User: The target is an N-acetyltransferase from Bacillota.

Target sequence: MNWEISRILDNQVGDFSSILMEATEWLRRTGKEMWTSEQVSVDSLLMVCAPEEMFLGYIDGVPAATMILQENDEIFWPDAPKGESLFLHKLSVRRRFAGTSLAVEMINWAKLKAKHDSKKFLRLDCAADRGKLCRFYEAQGFEKVREQVMFGTWPTAFYELATAY

Starting nanobody: EVQLAESGGGLVEPGGSLRLSCAASGRTLSVFTMGWGRQAPGKQRELVATINPAGITNYVDSVKGRFTISRDNAKNTVYLQMNSLKPEDTAVYYCNARLDTNSFPSLDSWGQGTQVTVSS

Co-folded model of the target and the binder:
């Protein structure tokens, strides 16, 4: 099984959205809703990030996983100094590739990118009440640095991993 | 909760200009991705311009180069400058505020709309 991770080409936002749509529907069906279908549509994704911030993971040349890597997160990390962090969002693996190491490989790639870009931290937030997801990130070396109910509604865990440079 | 009120619509000749305003109350706009959508008769509403909290803008191709979205967070206001207006731009224009989340369903708020008519 060969994997590859790269920034998308501009015409691949549809492939990126398709993977997130699959994950969104599966999470909804299993009672673990994380995103809405509109939130992960091509149009909505382009509202919140540029194609240069979107990355696909491939298994044997087939698009299989997503992530977004951004230098700012004004909503969840408003006090983070500019230039300090790379923020990971929308990590997802297509259902038929669930149970592979691809999610771990995506995170490893993000760690290396943060180091290459001279970032002090790789950071993310996730739902604090999703215990398995929180423990997954902890197993990757992330440390929970805050837990807070955001906007009166969302129990949010805030994670960071120091990237050496 | 954010309440949105649009203004600045009207009747304009082709080639003319209008500036739409969207005043927000209830919450500060600084954390929202703001946008303008439009709905022509018999059509579905489409977002035509957005501006995120970092100030990065996006436009659909049909308005790129003619429309400019901007925000003034101190006044809790978003603007749409529309230049070189065409009859095809005739629509009700709606302000949109989206609170983008990373791991939770996003929340959208829409205003009541302001009519823009570009008469031939």
């Amino acid at each position: 099984m060969n994997w590859e991770i790269s920034r998308i080409l501009d015409n691949q936002v549809g492939d990126f959205s398709s993977i997130l749509m699959e994950a969104t529907e599966w999470l909804r069906r299993t009672g673990k809703e994380m995103w809405t279908s509109e939130q992960v549509s091509v149009d909505s994704l382009l509202m919140v990030c540029a194609p240069e911030e979107m990355f696909l993971g491939y298994i044997d040349g087939v698009p299989a996983a997503t992530m977004i890597l951004q230098e700012n997160d004004e909503i969840f990390w408003p006090d983070a100094p500019k230039g300090e962090s790379l923020f990971l969002h929308k990590l997802s693996v297509r259902r038929r590739f669930a149970g592979t190491s691809l999610a771990v490989e995506m995170i490893n790639w993000a760690k290396l990118k943060a180091k290459h870009d001279s970032k002090k931290f790789l950071r993310l937030d996730c739902a604090a009440d999703r215990g398995k997801l929180c423990r997954f990130y902890e197993a990757q070396g992330f440390e929970k640095v805050r837990e807070q109910v955001m906007f009166g509604t969302w129990p949010t865990a805030f994670y960071e991993l120091a990237t050496a440079y | 909760e954010v309440q949105l009120a649009e203004s600045g619509g009207g009747l304009v000749e082709p080639g003319g200009s209008l500036r739409l305003s969207c005043a927000a109350s209830g919450r500060t706009l600084s954390v929202f991705t703001m946008g303008w959508g439009r709905q022509a008769p018999g059509k579905q509403r489409e977002l035509v311009a957005t501006i995120n909290p970092a100030g990065i803008t996006n436009y659909v191709d049909s308005v790129k180069g003619r429309f400019t979205i901007s925000r003034d967070n101190a006044k809790n206001t978003v603007y749409l400058q529309m230049n070189s207006l065409k009859p095809e731009d005739t629509a009700v224009y709606y302000c949109n505020a989206r609170l983008d989340t990373n791991s939770f369903p996003s929340l959208d708020s829409w205003g009541q709309g302001t009519q823009v008519t570009v008469s031939s």

All structures and binding outcomes here are computed predictions, not measurements.

Numbering each chain sequentially, what happens with the nanobody edit leucine 99 to phenylalanine?

Model: It is predicted to weaken binding greatly. Leu99, in CDR3, rests against the target's Ile75, Phe151 and Trp154, while the edited nanobody has no reliable modelled placement. Phenylalanine is also hydrophobic, but its rigid ring may fit this patch poorly.

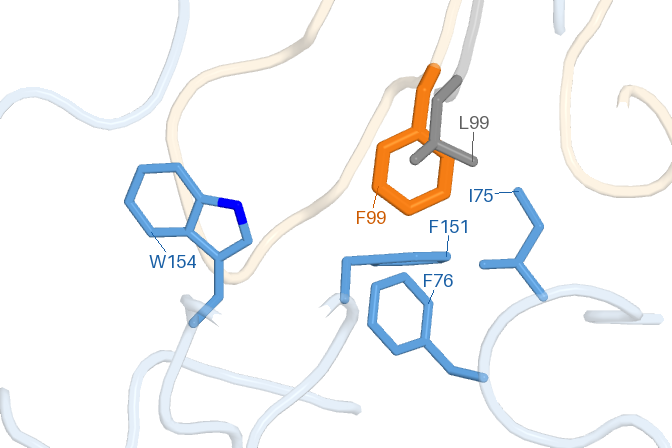
Leucine 99 to phenylalanine near target Ile75, Phe151 and Trp154, with the old side chain gray, the new one orange and target residues blue. Here and below, any dashes link polar atoms that lie close in one sampled model; the discussion ignores those that don't recur across predictions.

User: What about serine 103 to phenylalanine?

Model: This candidate ranks far lower. Ser103 in CDR3 touches the target's Met34 and Cys126 and hydrogen bonds to the backbone of Asp125. The new complex is too uncertain to read, but replacing a small hydroxyl with a bulky ring plausibly crowds the site.

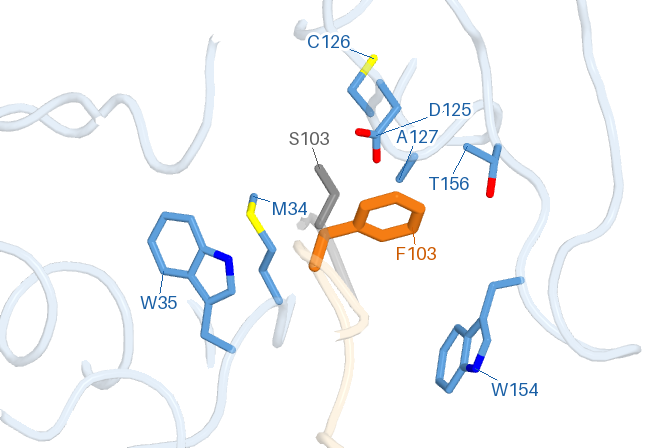
Serine 103 to phenylalanine, with target Met34, Asp125 and Cys126.

User: And serine 106 to glutamine?

Model: Predicted affinity is essentially unchanged. Either residue at this CDR3 position lies against the target's Gln39 and hydrogen bonds to it through the nanobody backbone, which may explain the tolerance. Nearby, the nanobody's Asp100 gains bonds to target Gln39 and Lys90, while its Asn102 loses those to Asp73 and Asp125. The starting design stays the current lead.

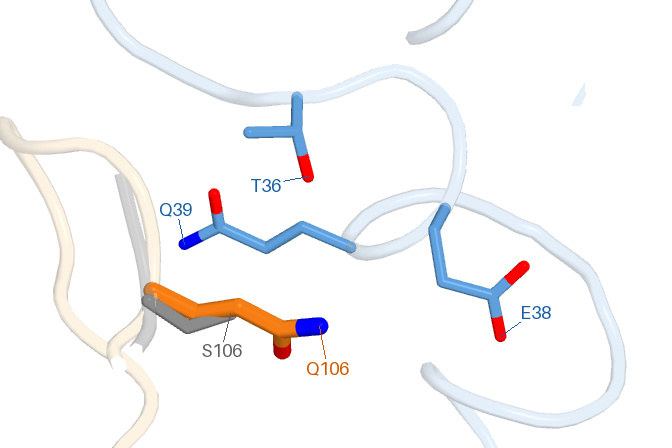
Serine 106 to glutamine, beside target Thr36, Glu38 and Gln39.

User: How does arginine 98 to isoleucine fare?

Model: It is predicted to impair binding. Arg98 in CDR3 forms a salt bridge with the target's Glu38, hydrogen bonds to Ser44 and touches Met47. No dependable arrangement emerges with isoleucine, which lacks the charge and hydrogen bond donors that probably suit this polar spot.

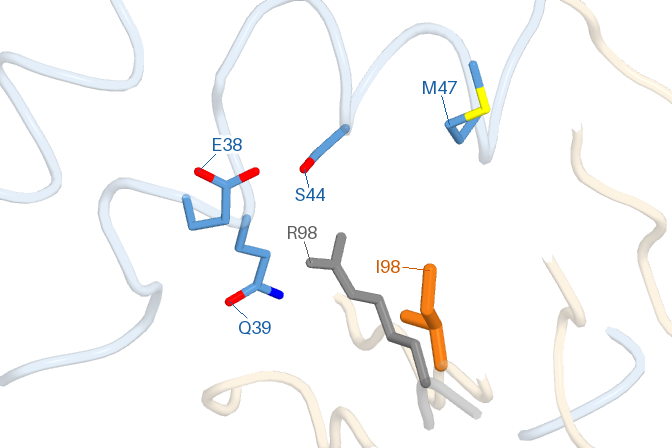
Arginine 98 to isoleucine, with target Glu38, Ser44 and Met47.

User: What does aspartate 100 to glycine do?

Model: Predicted affinity falls sharply, and the nanobody's position becomes uncertain. Asp100 in CDR3 only leans on the target's Val48, which hardly explains so large an effect. Its side chain may help shape the loop, whereas glycine allows more flexibility.

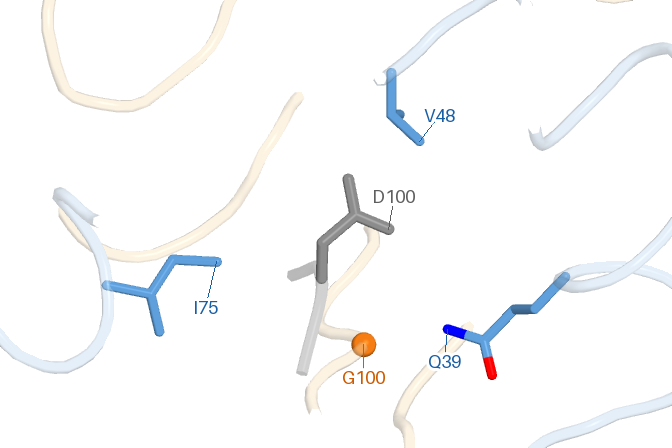
Aspartate 100 to glycine, near target Gln39, Val48 and Ile75.

User: Suppose the edit is leucine 99 to lysine?

Model: That ranks lower than the current lead. Lys99 still touches the target's Phe151 but gives up Ile75 and Trp154, and the nanobody's Arg98 loses its hydrogen bond to target Ser44. A charged tip seems poorly suited to this hydrophobic cluster.

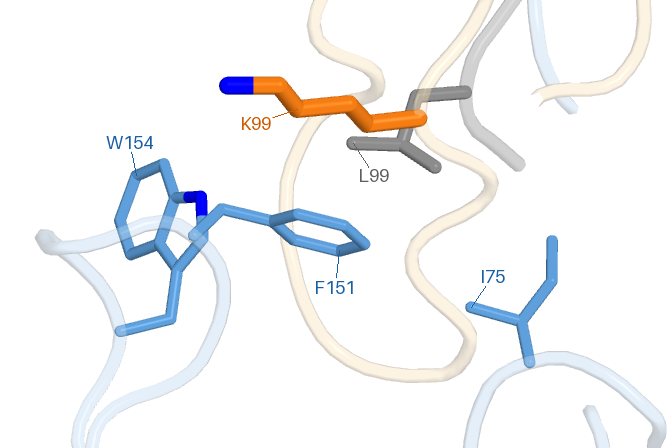
Leucine 99 to lysine, with target Ile75, Phe151 and Trp154.

User: What about proline 53 to leucine?

Model: This edit is predicted to strengthen binding, and the candidate becomes the current lead. In CDR2, Pro53 touches the target's Glu74, whereas Leu53 reaches Ile75. Pairing two aliphatic side chains may bury more hydrophobic surface, apparently outweighing lost hydrogen bonds from the nanobody's Asn58 and Thr101 to the target.

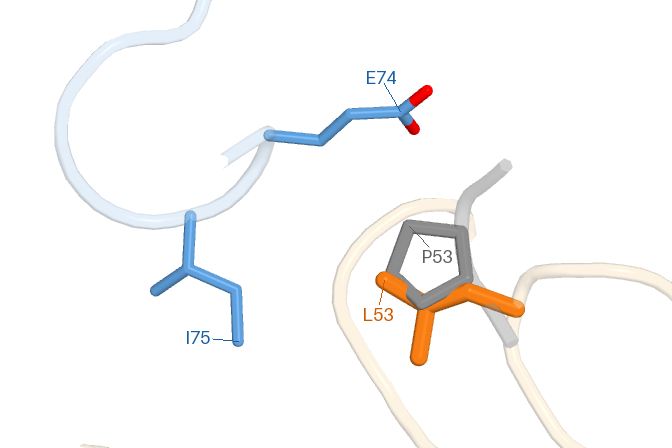
Proline 53 to leucine, beside target Glu74 and Ile75.

User: And alanine 54 to arginine?

Model: Predicted affinity rises. Ala54 in CDR2 makes no lasting contact with the target, but Arg54 forms a salt bridge with its Glu74. The long, positive side chain likely makes use of an acidic group beyond alanine's reach. The current lead now carries Leu53 and Arg54.

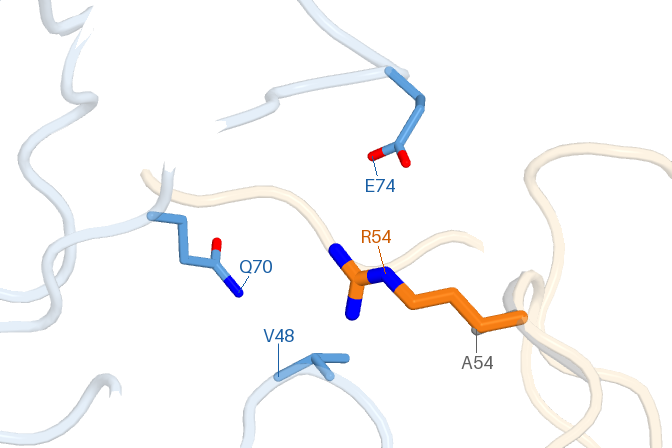
Alanine 54 to arginine, with target Val48, Gln70 and Glu74.

User: What happens with leucine 53 to tyrosine together with leucine 107 to lysine?

Model: The pair is predicted to weaken binding, so neither edit is kept. Tyr53 retains the contact Leu53 makes with target Glu74 in the current lead and adds a hydrogen bond to it. In CDR3, Lys107 gives up leucine's contact with target Trp154. This candidate alone cannot show which edit is responsible.

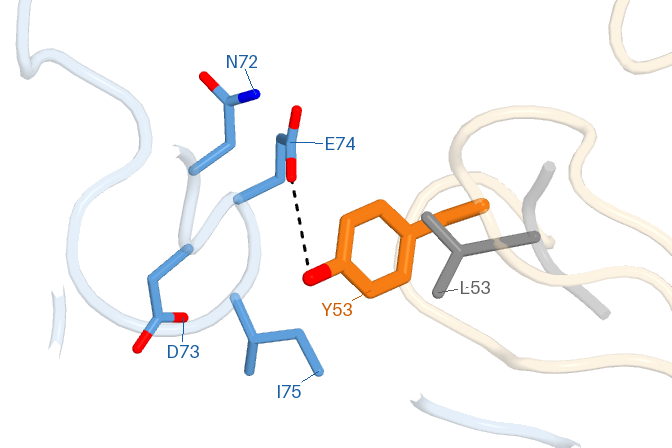
Leucine 53 to tyrosine, near target Asp73, Glu74 and Ile75.

User: How about leucine 99 to isoleucine together with leucine 107 to lysine?

Model: This candidate ranks higher and becomes the current lead. Position 99 goes from touching the target's Ile75 and Phe151 to touching Phe151 and Trp154, while Lys107 again leaves Trp154. The nanobody's Thr101 regains a hydrogen bond to target Gln39, and its Asn102 bonds to Asp73 and Asp125, although a few other contacts disappear. The loop may be seated better, but neither edit can be credited separately.

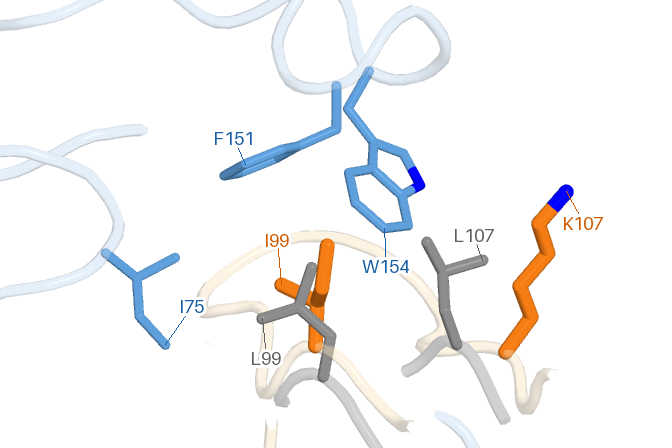
Leucine 99 to isoleucine and leucine 107 to lysine, with target Ile75, Phe151 and Trp154.

User: What does leucine 53 to tyrosine do by itself on this lead?

Model: It is predicted to impair binding. Tyr53 keeps leucine's contacts with target Glu74 and Ile75 and adds a hydrogen bond to Glu74. However, the nanobody's Arg98 loses its salt bridge to Glu38, and its Thr101 and Ser106 lose contacts with Gln39. Accommodating the ring may shift the nanobody at CDR3's expense, and tyrosine may also account for the earlier pair's decline.

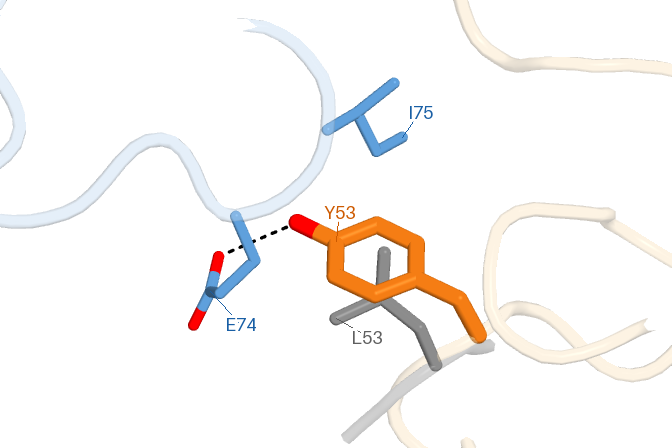
Leucine 53 to tyrosine, beside target Glu74 and Ile75.

User: And valine 31 to isoleucine?

Model: The ranking holds about level, so the current lead stands. Both residues touch the target's Phe151 from CDR1, and the extra carbon seems to add little. Elsewhere, the nanobody's Asn52 picks up contact with target Met47 while its Leu53 loses Glu74.

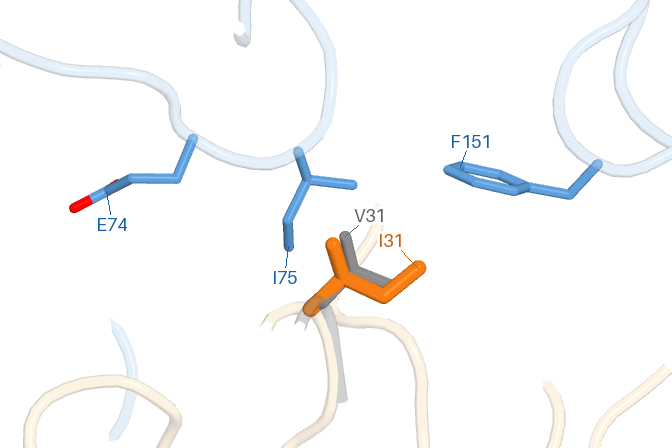
Valine 31 to isoleucine, with target Glu74, Ile75 and Phe151.

User: What about arginine 27 to glutamine with phenylalanine 104 to leucine?

Model: Predicted affinity falls steeply, with no trustworthy model of the complex. Arg27 in CDR1 touches the target's Phe151. Phe104 in CDR3 nestles among target Ala127, Trp154, Pro155 and Thr156, while its backbone hydrogen bonds to Met34 and Gln39. Leucine may fill that space poorly, though either edit could contribute.

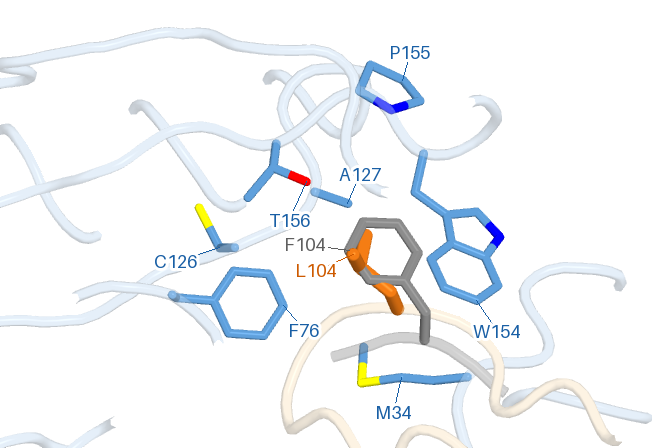
Phenylalanine 104 to leucine, among target Met34, Ala127, Trp154, Pro155 and Thr156.

User: And aspartate 100 to serine with phenylalanine 104 to leucine?

Model: These rank far lower, and the placement is again unreliable. The edits alter both Asp100, which touches target Val48, and the ring beside target Trp154. Since glycine at 100 fares badly alone, losing the aspartate could matter here too.

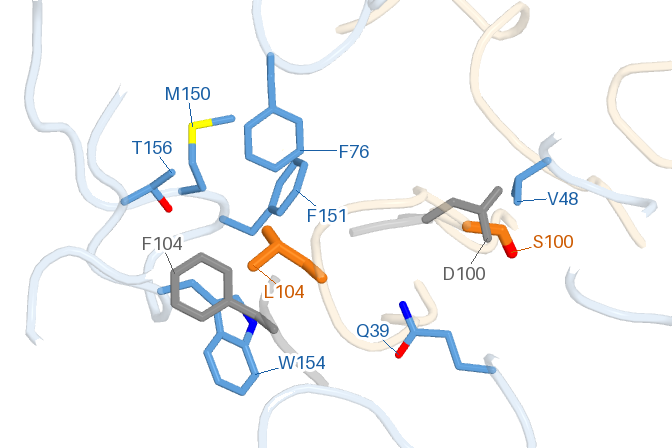
Aspartate 100 to serine and phenylalanine 104 to leucine, with target Gln39, Val48, Trp154 and Thr156.

User: What of arginine 54 to aspartate with phenylalanine 104 to leucine?

Model: Together they are predicted to weaken binding severely, leaving the new contacts unresolved. Aspartate would put a negative charge where Arg54 pairs with target Glu74. Leu104 is common to these three steep declines, which suggests the ring matters, but it never appears alone.

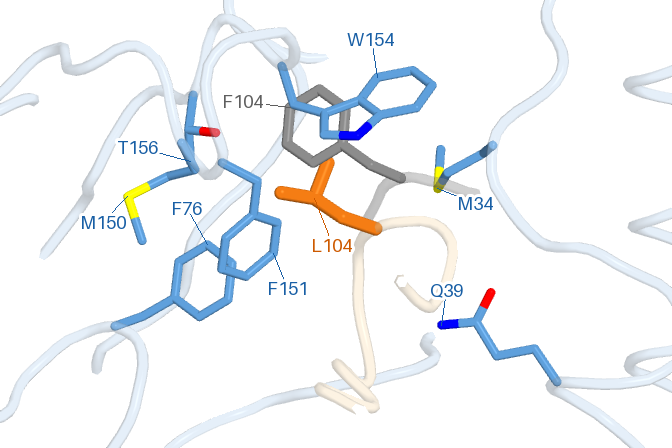
Phenylalanine 104 to leucine, near target Met34, Gln39, Trp154 and Thr156.

User: How does asparagine 52 to serine compare?

Model: Predicted binding stays about the same, and the edit is not kept. Either CDR2 residue hydrogen bonds to the backbone of target Met47, so both small polar side chains seem adequate. Ser52 and the nanobody's Ile56 also settle against Met47, without evident benefit.

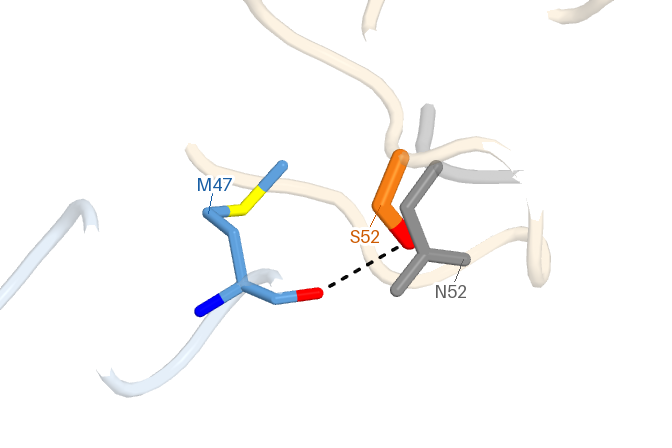
Asparagine 52 to serine, beside target Met47.

User: What about isoleucine 99 to phenylalanine?

Model: The candidate ranks far lower. Phe99 keeps isoleucine's contacts with target Phe151 and Trp154 and adds Ile75. Yet the nanobody's Thr101 loses a hydrogen bond to Gln39, and its Asn102 trades bonds to Asp73 and Asp125 for one to His89. The ring may displace the loop, consistent with phenylalanine's poor showing in the starting design.

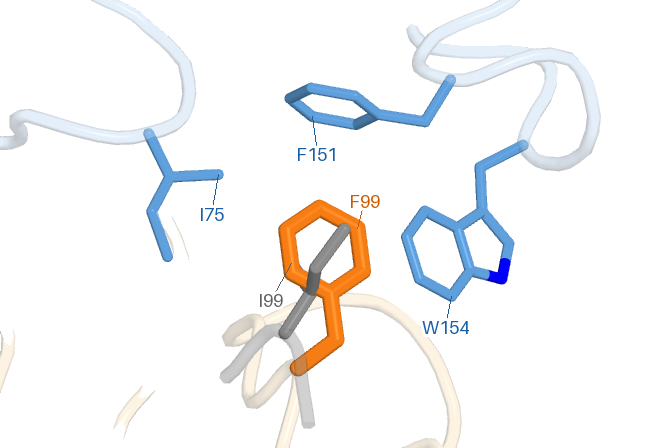
Isoleucine 99 to phenylalanine, with target Ile75, Phe151 and Trp154.

User: And asparagine 102 to glycine?

Model: This is predicted to impair binding greatly. Asn102 in CDR3 hydrogen bonds to the target's Asp73 and Asp125 and sits against His89, whereas glycine retains only the backbone bond to Trp35. The nanobody's Arg54 also switches from target Glu74 to Glu53. The amide probably helps anchor the loop in this polar site.

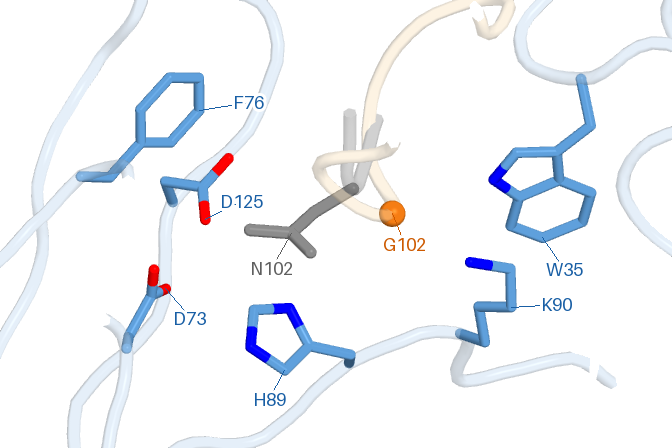
Asparagine 102 to glycine, among target Trp35, Asp73, His89 and Asp125.

User: Which design is best overall?

Model: It combines proline 53 to leucine, alanine 54 to arginine, leucine 99 to isoleucine and leucine 107 to lysine. It ranks far higher than the start, and its predicted interface is moderately confident.

Final nanobody: EVQLAESGGGLVEPGGSLRLSCAASGRTLSVFTMGWGRQAPGKQRELVATINLRGITNYVDSVKGRFTISRDNAKNTVYLQMNSLKPEDTAVYYCNARIDTNSFPSKDSWGQGTQVTVSS

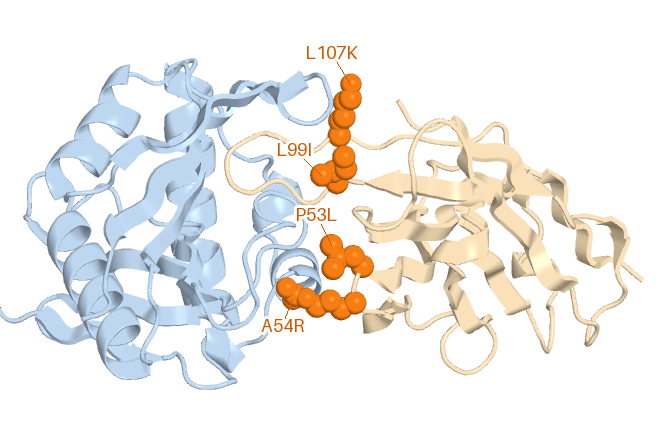
The whole final complex, with the target pale blue, the nanobody pale orange and side chains that differ from the start as orange spheres.

User: What does this target want from a binder?

Model: The predictions favor an interface carried by CDR3. That means positive Arg98 facing target Glu38, a branched aliphatic residue at 99 against Phe151 and Trp154, Asp100 retained, Asn102 bonding to Asp73 and Asp125, and small Ser103 by the Asp125 backbone. Phe104 beside target Trp154 also looks worth keeping, though that evidence comes from paired edits.

In CDR2, they favor leucine at 53 against target Ile75 and arginine at 54 for Glu74. Nanobody positions 31, 52 and 106 tolerate the modest swaps tried, and the best design does without a contact at 107.

They disfavor aromatic rings at nanobody positions 53, 99 and 103, lysine at 99, isoleucine at 98, and glycine at 100 or 102. An added local contact can still accompany lower predicted affinity when CDR3 loses its polar bonds to the target.